User: The target is a DUF4760 domain-containing protein from Microbacteriaceae. Where on it does this 74-residue minibinder sit?

Target: MDFWSQFWATMWGALAGAVVAGVLSWWVATSTLKSQASQRYEDNLDTALAKLFEAIARHISDIERWLRSGMRDITMAPFVSRLQVDVDIAWMAAKSKEDATVMLFVAKVLYVLPKTKLEWRLTELPNLVENVRAWRTDEVTTDQIVGYLDRLAESADRNVRLEL

Starting binder: DDDVDEMLKEFLSASFDGSTNPHDVALARVRFKLRRAKSYKKKFGGFDHPLARKYVKELIEDLEEALEKLEAEA

Folding the sequences together gives this model.
């Protein structure tokens, strides 16, 4: 592995981590305020999404650590099982079929994620987080986010890390 | 709501019980995902997305095939 490949992976990892951390911090702050102002009954999805975003941030950090160490030990490879649990919880927290449909497609991406190249994850997971946030703030419609997620899952199939 | 709570308890138990046989874990996860996908097909409202219709049909077919294979190995 040459210097420039390690350099770009480290830079993308740091940028990805900062984006996800910023969105997570904003999301936690706004969810807390909404929960205090509401009876909490309608905020379960936002709470589940905050946990999912936190898990994504941890996954990105684990990727950065693993790449920075130069480790090739497959037993230290970042695991995605926590992300899959968190998205399944978010699906159950969705109170409408529309929201459940979006969570189903987030899950579609995360189910393919274990096969994907780590660099693809560093690029695309922050984009996923930002687009889901944008959907929750009505900046992106449900049809738009579902289309984006479906294309993202197809892109993941083209970026499988097991190259022969 | 009671169905959702039961599904969550089964999923968490199967996913985080480190003493459980790996085959039993795989069975529990496939059964959970299949129940979730079938529950999605129930009405929650009027929303109907063609990509979701296609994906859910394919997902259920794949999960039923996986379940048959796993149950045959038991």
């Amino acid at each position: 592995m040459d210097f420039w490949s390690q350099f770009w992976a480290t830079m993308w990892g740091a940028l990805a981590g900062a984006v996800v951390a910023g969105v997570l911090s904003w999301w936690v702050a706004t969810s807390t305020l909404k929960s205090q102002a509401s009876q909490r009954y309608e905020d379960n999805l936002d709470t589940a999404l905050a946990k999912l975003f936190e898990a994504i941030a941890r996954h990105i950090s684990d990727i950065e650590r693993w790449l920075r160490s130069g480790m090739r030990d497959i037993t230290m490879a970042p695991f995605v099982s926590r992300l899959q649990v968190d998205v399944d919880i978010a699906w159950m927290a969705a109170k409408s079929k529309e929201d459940a449909t979006v969570m189903l497609f987030v899950a579609k991406v995360l189910y393919v994620l274990p096969k994907t190249k780590l660099e693809w994850r560093l690029t695309e997971l922050p984009n996923l987080v930002e687009n889901v946030r944008a959907w929750r703030t009505d900046e992106v419609t449900t049809d738009q986010i579902v289309g984006y997620l479906d294309r993202l899952a197809e892109s993941a199939d083209r970026n499988v890390r097991l190259e022969l | 709501d009671d169905d959702v709570d039961e599904m969550l308890k089964e999923f968490l138990s199967a996913s985080f019980d480190g003493s459980t046989n790996p085959h039993d874990v795989a069975l529990a996860r496939v059964r959970f995902k299949l129940r979730r996908a079938k529950s999605y097909k129930k009405k929650f409202g009027g929303f109907d997305h063609p990509l979701a219709r296609k994906y859910v049909k394919e997902l259920i077919e794949d999960l039923e095939e996986a379940l048959e294979k796993l149950e045959a190995e038991a």

Advisor: It covers a helical surface where the target's Trp91, Met92, Leu104, Phe105 and Tyr111 lie among charged residues such as Asp88 and Lys97. All three binder helices take part, as does the loop between the second and third. Every structure and outcome here is a computational prediction, and none comes from an experiment.

User: What does p.Gly18Pro do to the binder in the first round?

Advisor: It is expected to help, and this becomes the working design. Neither residue at this loop position keeps a lasting hold on the target, so contacts don't explain the gain. The pose does shift, perhaps because proline restricts a backbone that glycine leaves flexible.

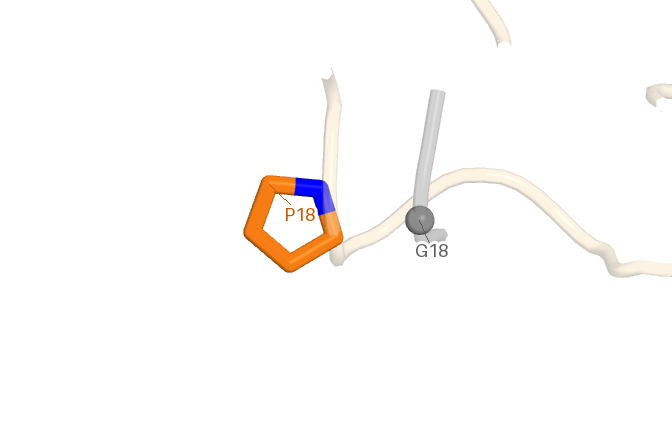
The p.Gly18Pro swap, with the old residue in gray and the new in orange; target residues, blue in close-ups, are too distant to appear here. Only one of the repeated predictions is pictured each time, with dashes for its possible hydrogen bonds; the text goes by what most predictions agree on, which may be fewer bonds.

User: How about p.Lys9Asp/p.Phe11Tyr/p.Tyr40Phe?

Advisor: The combination is predicted to be beneficial, and all three swaps carry forward. In the binder's first helix, Tyr11 keeps phenylalanine's contact with target Val85 and also meets target Asp88, forming a hydrogen bond. Position 9 stays out of the interface.

In the second helix, binder Phe40 gives up tyrosine's contact with target Trp91 and its hydrogen bond to target Thr101, resting against the target's Ala100, Thr101 and Leu104. Binder Phe16 also reaches target Arg82. Since the swaps come together, none can take the credit alone.

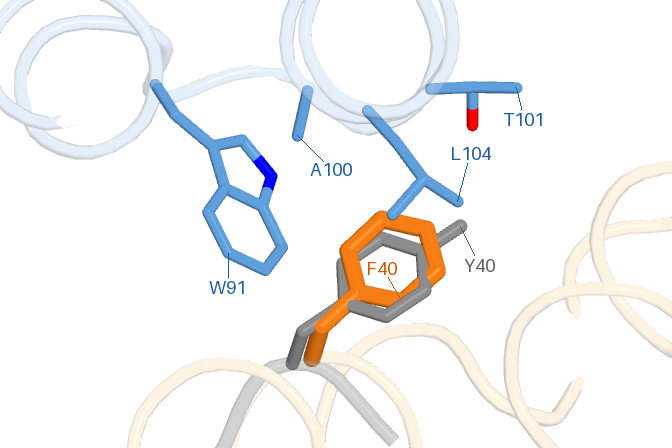
The p.Tyr40Phe swap beside target Trp91, Ala100, Thr101 and Leu104.

User: What happens with p.Lys33His?

Advisor: This is expected to hurt badly, so lysine stays. Binder Lys33, in the second helix, lies against target Tyr111. With histidine, the binder cannot be placed reliably, leaving no new contacts to interpret. A shorter, mostly uncharged ring may be a poor substitute for lysine's long, positive side chain.

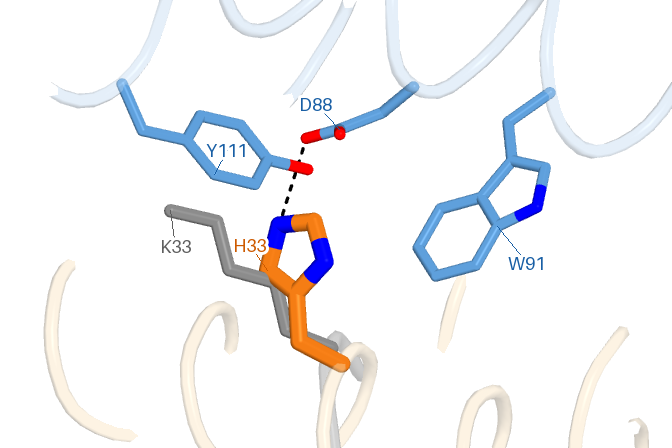
The p.Lys33His swap with target Asp88, Trp91 and Tyr111.

User: And p.Leu8Ile, in the first helix?

Advisor: It is predicted to be strongly deleterious and is dropped. Both side chains touch target Met92, but binder Leu12 loses target Ile89 while binder Phe40 gains target Trp91. Isoleucine branches closer to the backbone and may alter how the helix settles, though the contacts hardly explain so large an effect.

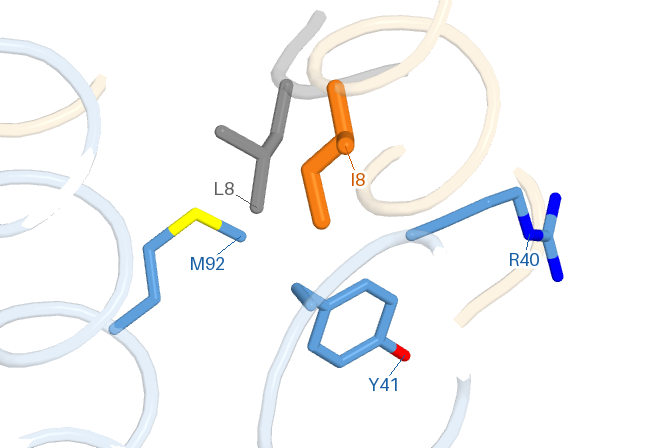
The p.Leu8Ile swap near target Arg40, Tyr41 and Met92.

User: What does p.Phe44Tyr change?

Advisor: The swap is predicted to be neutral, and the working design keeps Phe44. That loop residue leans on the target's Ser96 and Lys97. Tyrosine touches the target's Lys97 and Ala100 and hydrogen-bonds to the backbone of its Lys95, apparently an even trade.

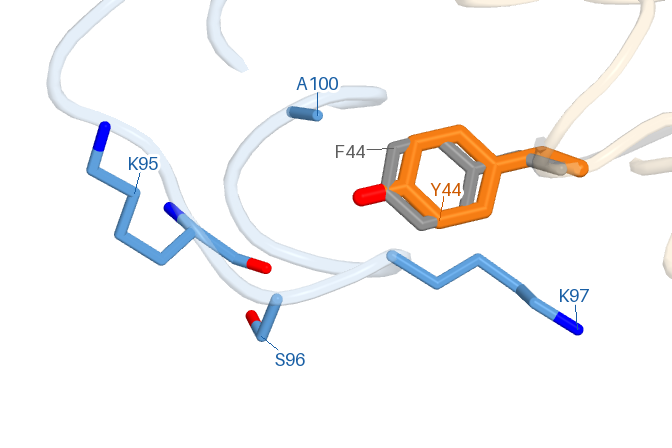
The p.Phe44Tyr swap among target Lys95, Ser96, Lys97 and Ala100.

User: How does p.Arg36Gln fare?

Advisor: It is expected to hurt and is set aside. From the second helix, binder Arg36 lies against the target's Trp91 and Met92 and hydrogen-bonds to that tryptophan's backbone. Glutamine still touches Trp91 but loses the bond and Met92, although binder Phe40 gains contact with the same tryptophan. Glutamine may lack the reach or charge this spot favors.

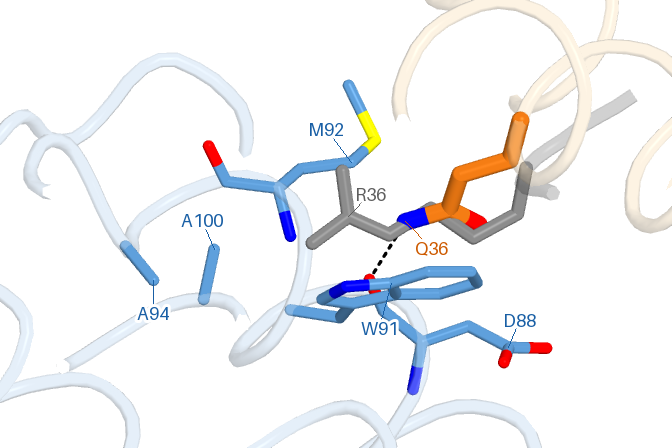
The p.Arg36Gln swap with target Asp88, Trp91, Met92, Ala94 and Ala100.

User: And p.Arg36Lys at the same position?

Advisor: Lysine is expected to help, and it joins the working design. It also loses the backbone hydrogen bond, yet stays against both Trp91 and Met92 on the target. That bond therefore looks dispensable. Together, the two rounds suggest that a long, positive side chain spanning both residues matters more, though the contacts don't show why lysine beats arginine.

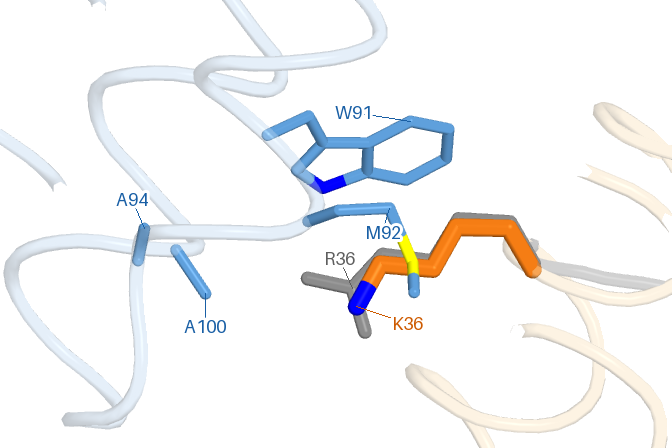
The p.Arg36Lys swap with target Trp91, Met92, Ala94 and Ala100.

User: What about p.Lys33Glu?

Advisor: Reversing this charge is predicted to be highly deleterious, so Lys33 remains. Its contact with target Tyr111 gives way to a negative charge near target Asp88. Binder Tyr11 loses its hold on Asp88, hydrogen bond included, binder Leu12 moves from target Ile89 to Val85, and binder Arg29 bonds to target Gln84. Repulsion between the two acids plausibly unsettles this area.

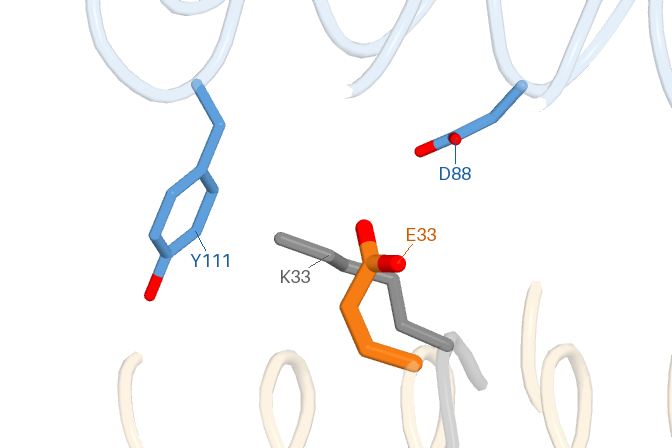
The p.Lys33Glu swap beside target Asp88 and Tyr111.

User: What comes of p.Asp5Leu/p.Lys33Asp/p.Ala52Glu?

Advisor: The set is expected to hurt severely, and none of it is kept. Beforehand, binder Asp5 grazes target Met92, binder Lys33 meets target Tyr111, and binder Ala52, in the third helix, brushes the target's Thr101 and Phe105. Afterward, no dependable arrangement of the complex emerges. Another acid at position 33 is a reasonable suspect, but the other swaps could contribute.

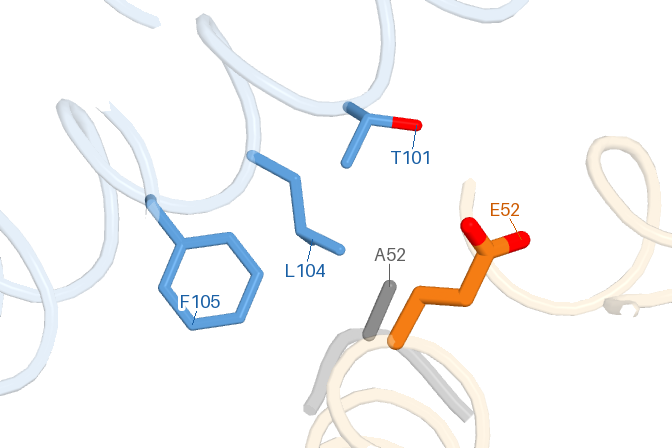
The p.Ala52Glu swap near target Thr101, Leu104 and Phe105, with the variant superimposed on the earlier design's pose.

User: How does p.Lys43Glu turn out?

Advisor: It is predicted to be beneficial and enters the working design. Lysine at this loop position has no consistent partner on the target, whereas glutamate settles against target Lys97 and forms a backbone hydrogen bond with it. Replacing a positive charge with a negative one probably makes that lysine easier to approach, although no salt bridge is seen.

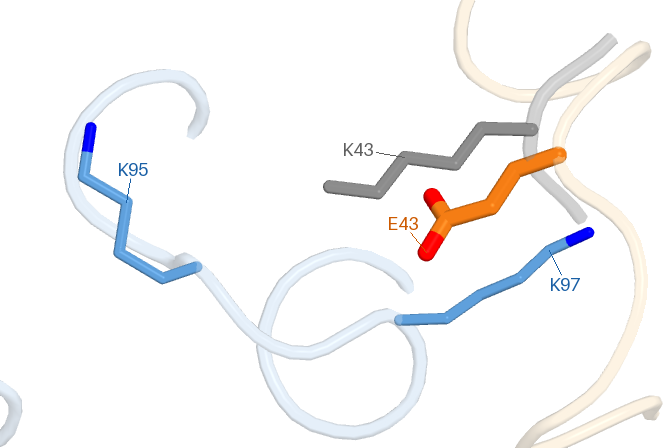
The p.Lys43Glu swap with target Lys95 and Lys97.

User: What does p.Lys33His do in this updated design?

Advisor: Again it is expected to hurt greatly, and it is rejected. This time histidine touches and hydrogen-bonds to the target's Asp88 and Tyr111, where lysine simply rests against Tyr111. Binder Arg29 gains a bond to target Gln84, while binder Glu43 loses its packing against target Lys97. Extra hydrogen bonds need not improve a design, and here they may fail to replace lysine's charge and reach.

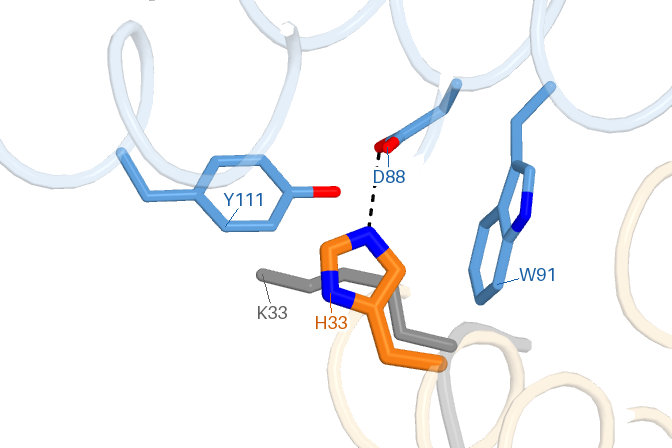
The p.Lys33His swap alongside target Asp88, Trp91 and Tyr111.

User: And the combination p.Lys33His/p.Val56Leu/p.Glu68Ala?

Advisor: It is predicted to be strongly deleterious, leaving the working design unchanged. Binder His33 again bonds to the target's Asp88 and Tyr111. In the third helix, Leu56 reaches target Leu104, which valine does not consistently do in the working design, and position 68 remains uninvolved. The binder's Phe40 and Glu43 lose their backbone hydrogen bonds to target Lys97, though binder Phe44 now touches it. Histidine alone could account for the result.

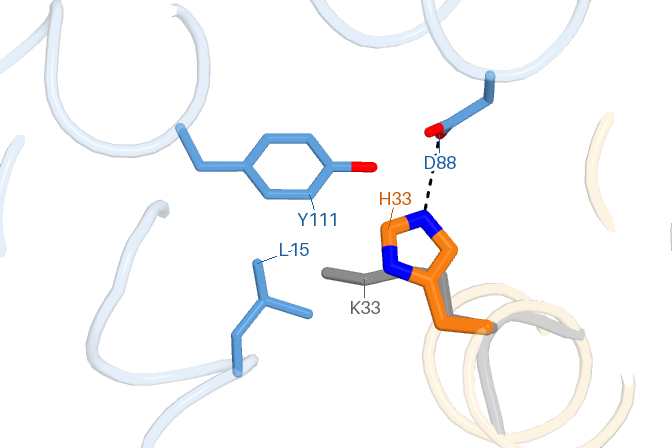
The p.Lys33His swap with target Leu15, Asp88 and Tyr111, the old binder overlaid on the new pose.

User: What if the set is p.Lys33His/p.Val56Leu/p.Glu61Ala?

Advisor: This too is expected to hurt a great deal and is discarded. Binder His33 bonds to target Asp88 but lacks lysine's contact with target Tyr111. Binder Leu56 meets target Leu104, while position 61, also in the third helix, has no regular partner either way. Binder Arg29 bonds to target Gln84, and target Lys97 loses its backbone bond with binder Phe40 and its packing with binder Glu43. Histidine is again the likely cause, so these rounds say little about its companions.

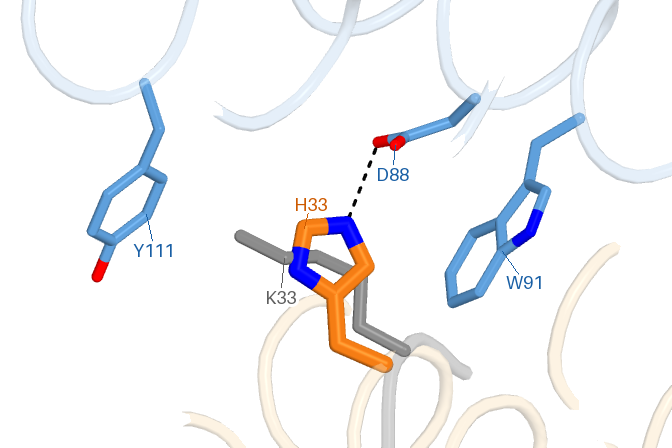
The p.Lys33His swap shown against target Asp88, Trp91 and Tyr111.

User: What is the effect of p.Leu51Glu?

Advisor: Glutamate is predicted to be severely deleterious, so leucine stays. In the third helix, binder Leu51 nestles against the target's Phe105, Val146 and Asp150. Glutamate gives up that fit and brings its negative charge near Asp150, probably a double penalty. The binder's Phe40 and Glu43 also lose their backbone bonds to target Lys97, and new contacts from binder Leu12 and Phe44 evidently don't compensate.

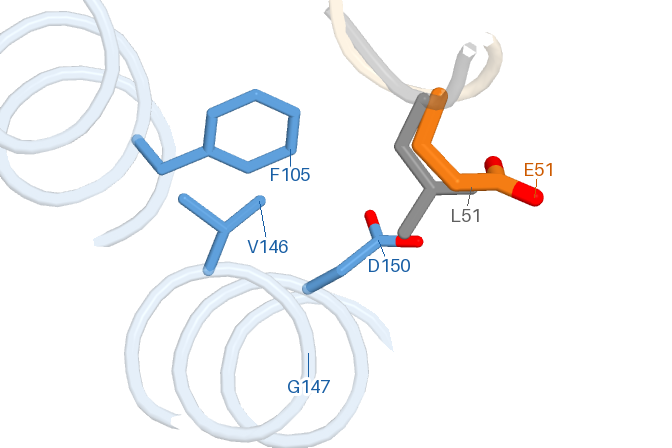
The p.Leu51Glu swap among target Phe105, Val146, Gly147 and Asp150.

User: And the opposite charge, p.Leu51Arg?

Advisor: Arginine is expected to hurt, though less than glutamate, and is not adopted. It keeps target Phe105 and forms a salt bridge with target Asp150, but loses target Val146. The same backbone bonds to target Lys97 disappear, while binder Phe44 gains contacts and binder His49 bonds to target Asp143. Leucine's nonpolar fit seems worth more here than a complementary charge.

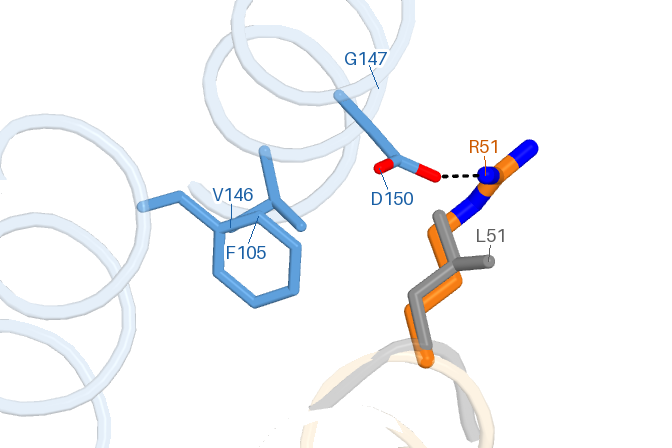
The p.Leu51Arg swap among target Phe105, Val146, Gly147 and Asp150.

User: How about p.Phe47Arg?

Advisor: This one is predicted to be neutral, so Phe47 is retained. That loop residue lies against the target's Glu98, Thr101 and Thr142, whereas arginine makes a backbone hydrogen bond to target Lys97. Binder Phe40 and Glu43 loosen their hold on that lysine, binder Phe44 picks it up, and binder His49 bonds to target Asp143. The gains and losses appear to cancel.

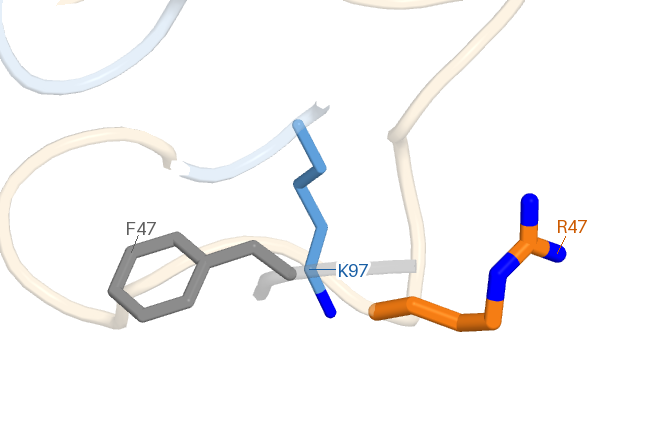
The p.Phe47Arg swap near target Lys97, with the old binder superimposed on the new pose.

User: Which design comes out best overall?

Advisor: The one carrying p.Lys9Asp/p.Phe11Tyr/p.Gly18Pro/p.Arg36Lys/p.Tyr40Phe/p.Lys43Glu. Together these swaps are expected to help greatly relative to the start, and the interface is modelled with confidence.

Its sequence is: DDDVDEMLDEYLSASFDPSTNPHDVALARVRFKLRKAKSFKKEFGGFDHPLARKYVKELIEDLEEALEKLEAEA

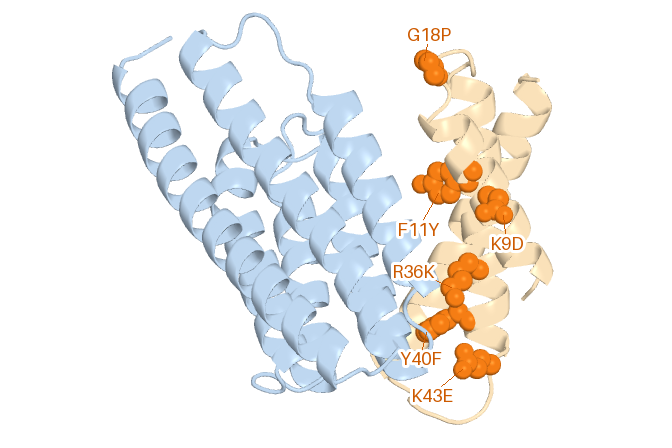
The whole final complex, with the target in pale blue, the binder in pale orange and side chains that differ from the start as orange spheres.

User: So what does this target want from a binder?

Advisor: The predictions favor nonpolar coverage of its helices. The binder's Val4, Leu8 and Phe32 gather around target Met92, its Phe40 and Tyr55 cover target Leu104, and its Leu51 spans the target's Phe105 and Val146. They also favor lysine at binder positions 33, against target Tyr111, and 36, across the target's Trp91 and Met92, plus glutamate at 43 beside target Lys97 and proline in the loop at 18. Binder Tyr11 bonds to target Asp88, though it and Phe40 are supported only as part of a group. Binder loop positions 44 and 47 tolerate the alternatives tried.

The predictions disfavor acids facing the target's Asp88 or Asp150 and, on the binder, isoleucine at 8, histidine at 33, glutamine at 36 and either charge at 51. At 33 and 51, they prefer the original lysine and leucine even when a replacement offers new hydrogen bonds or a salt bridge.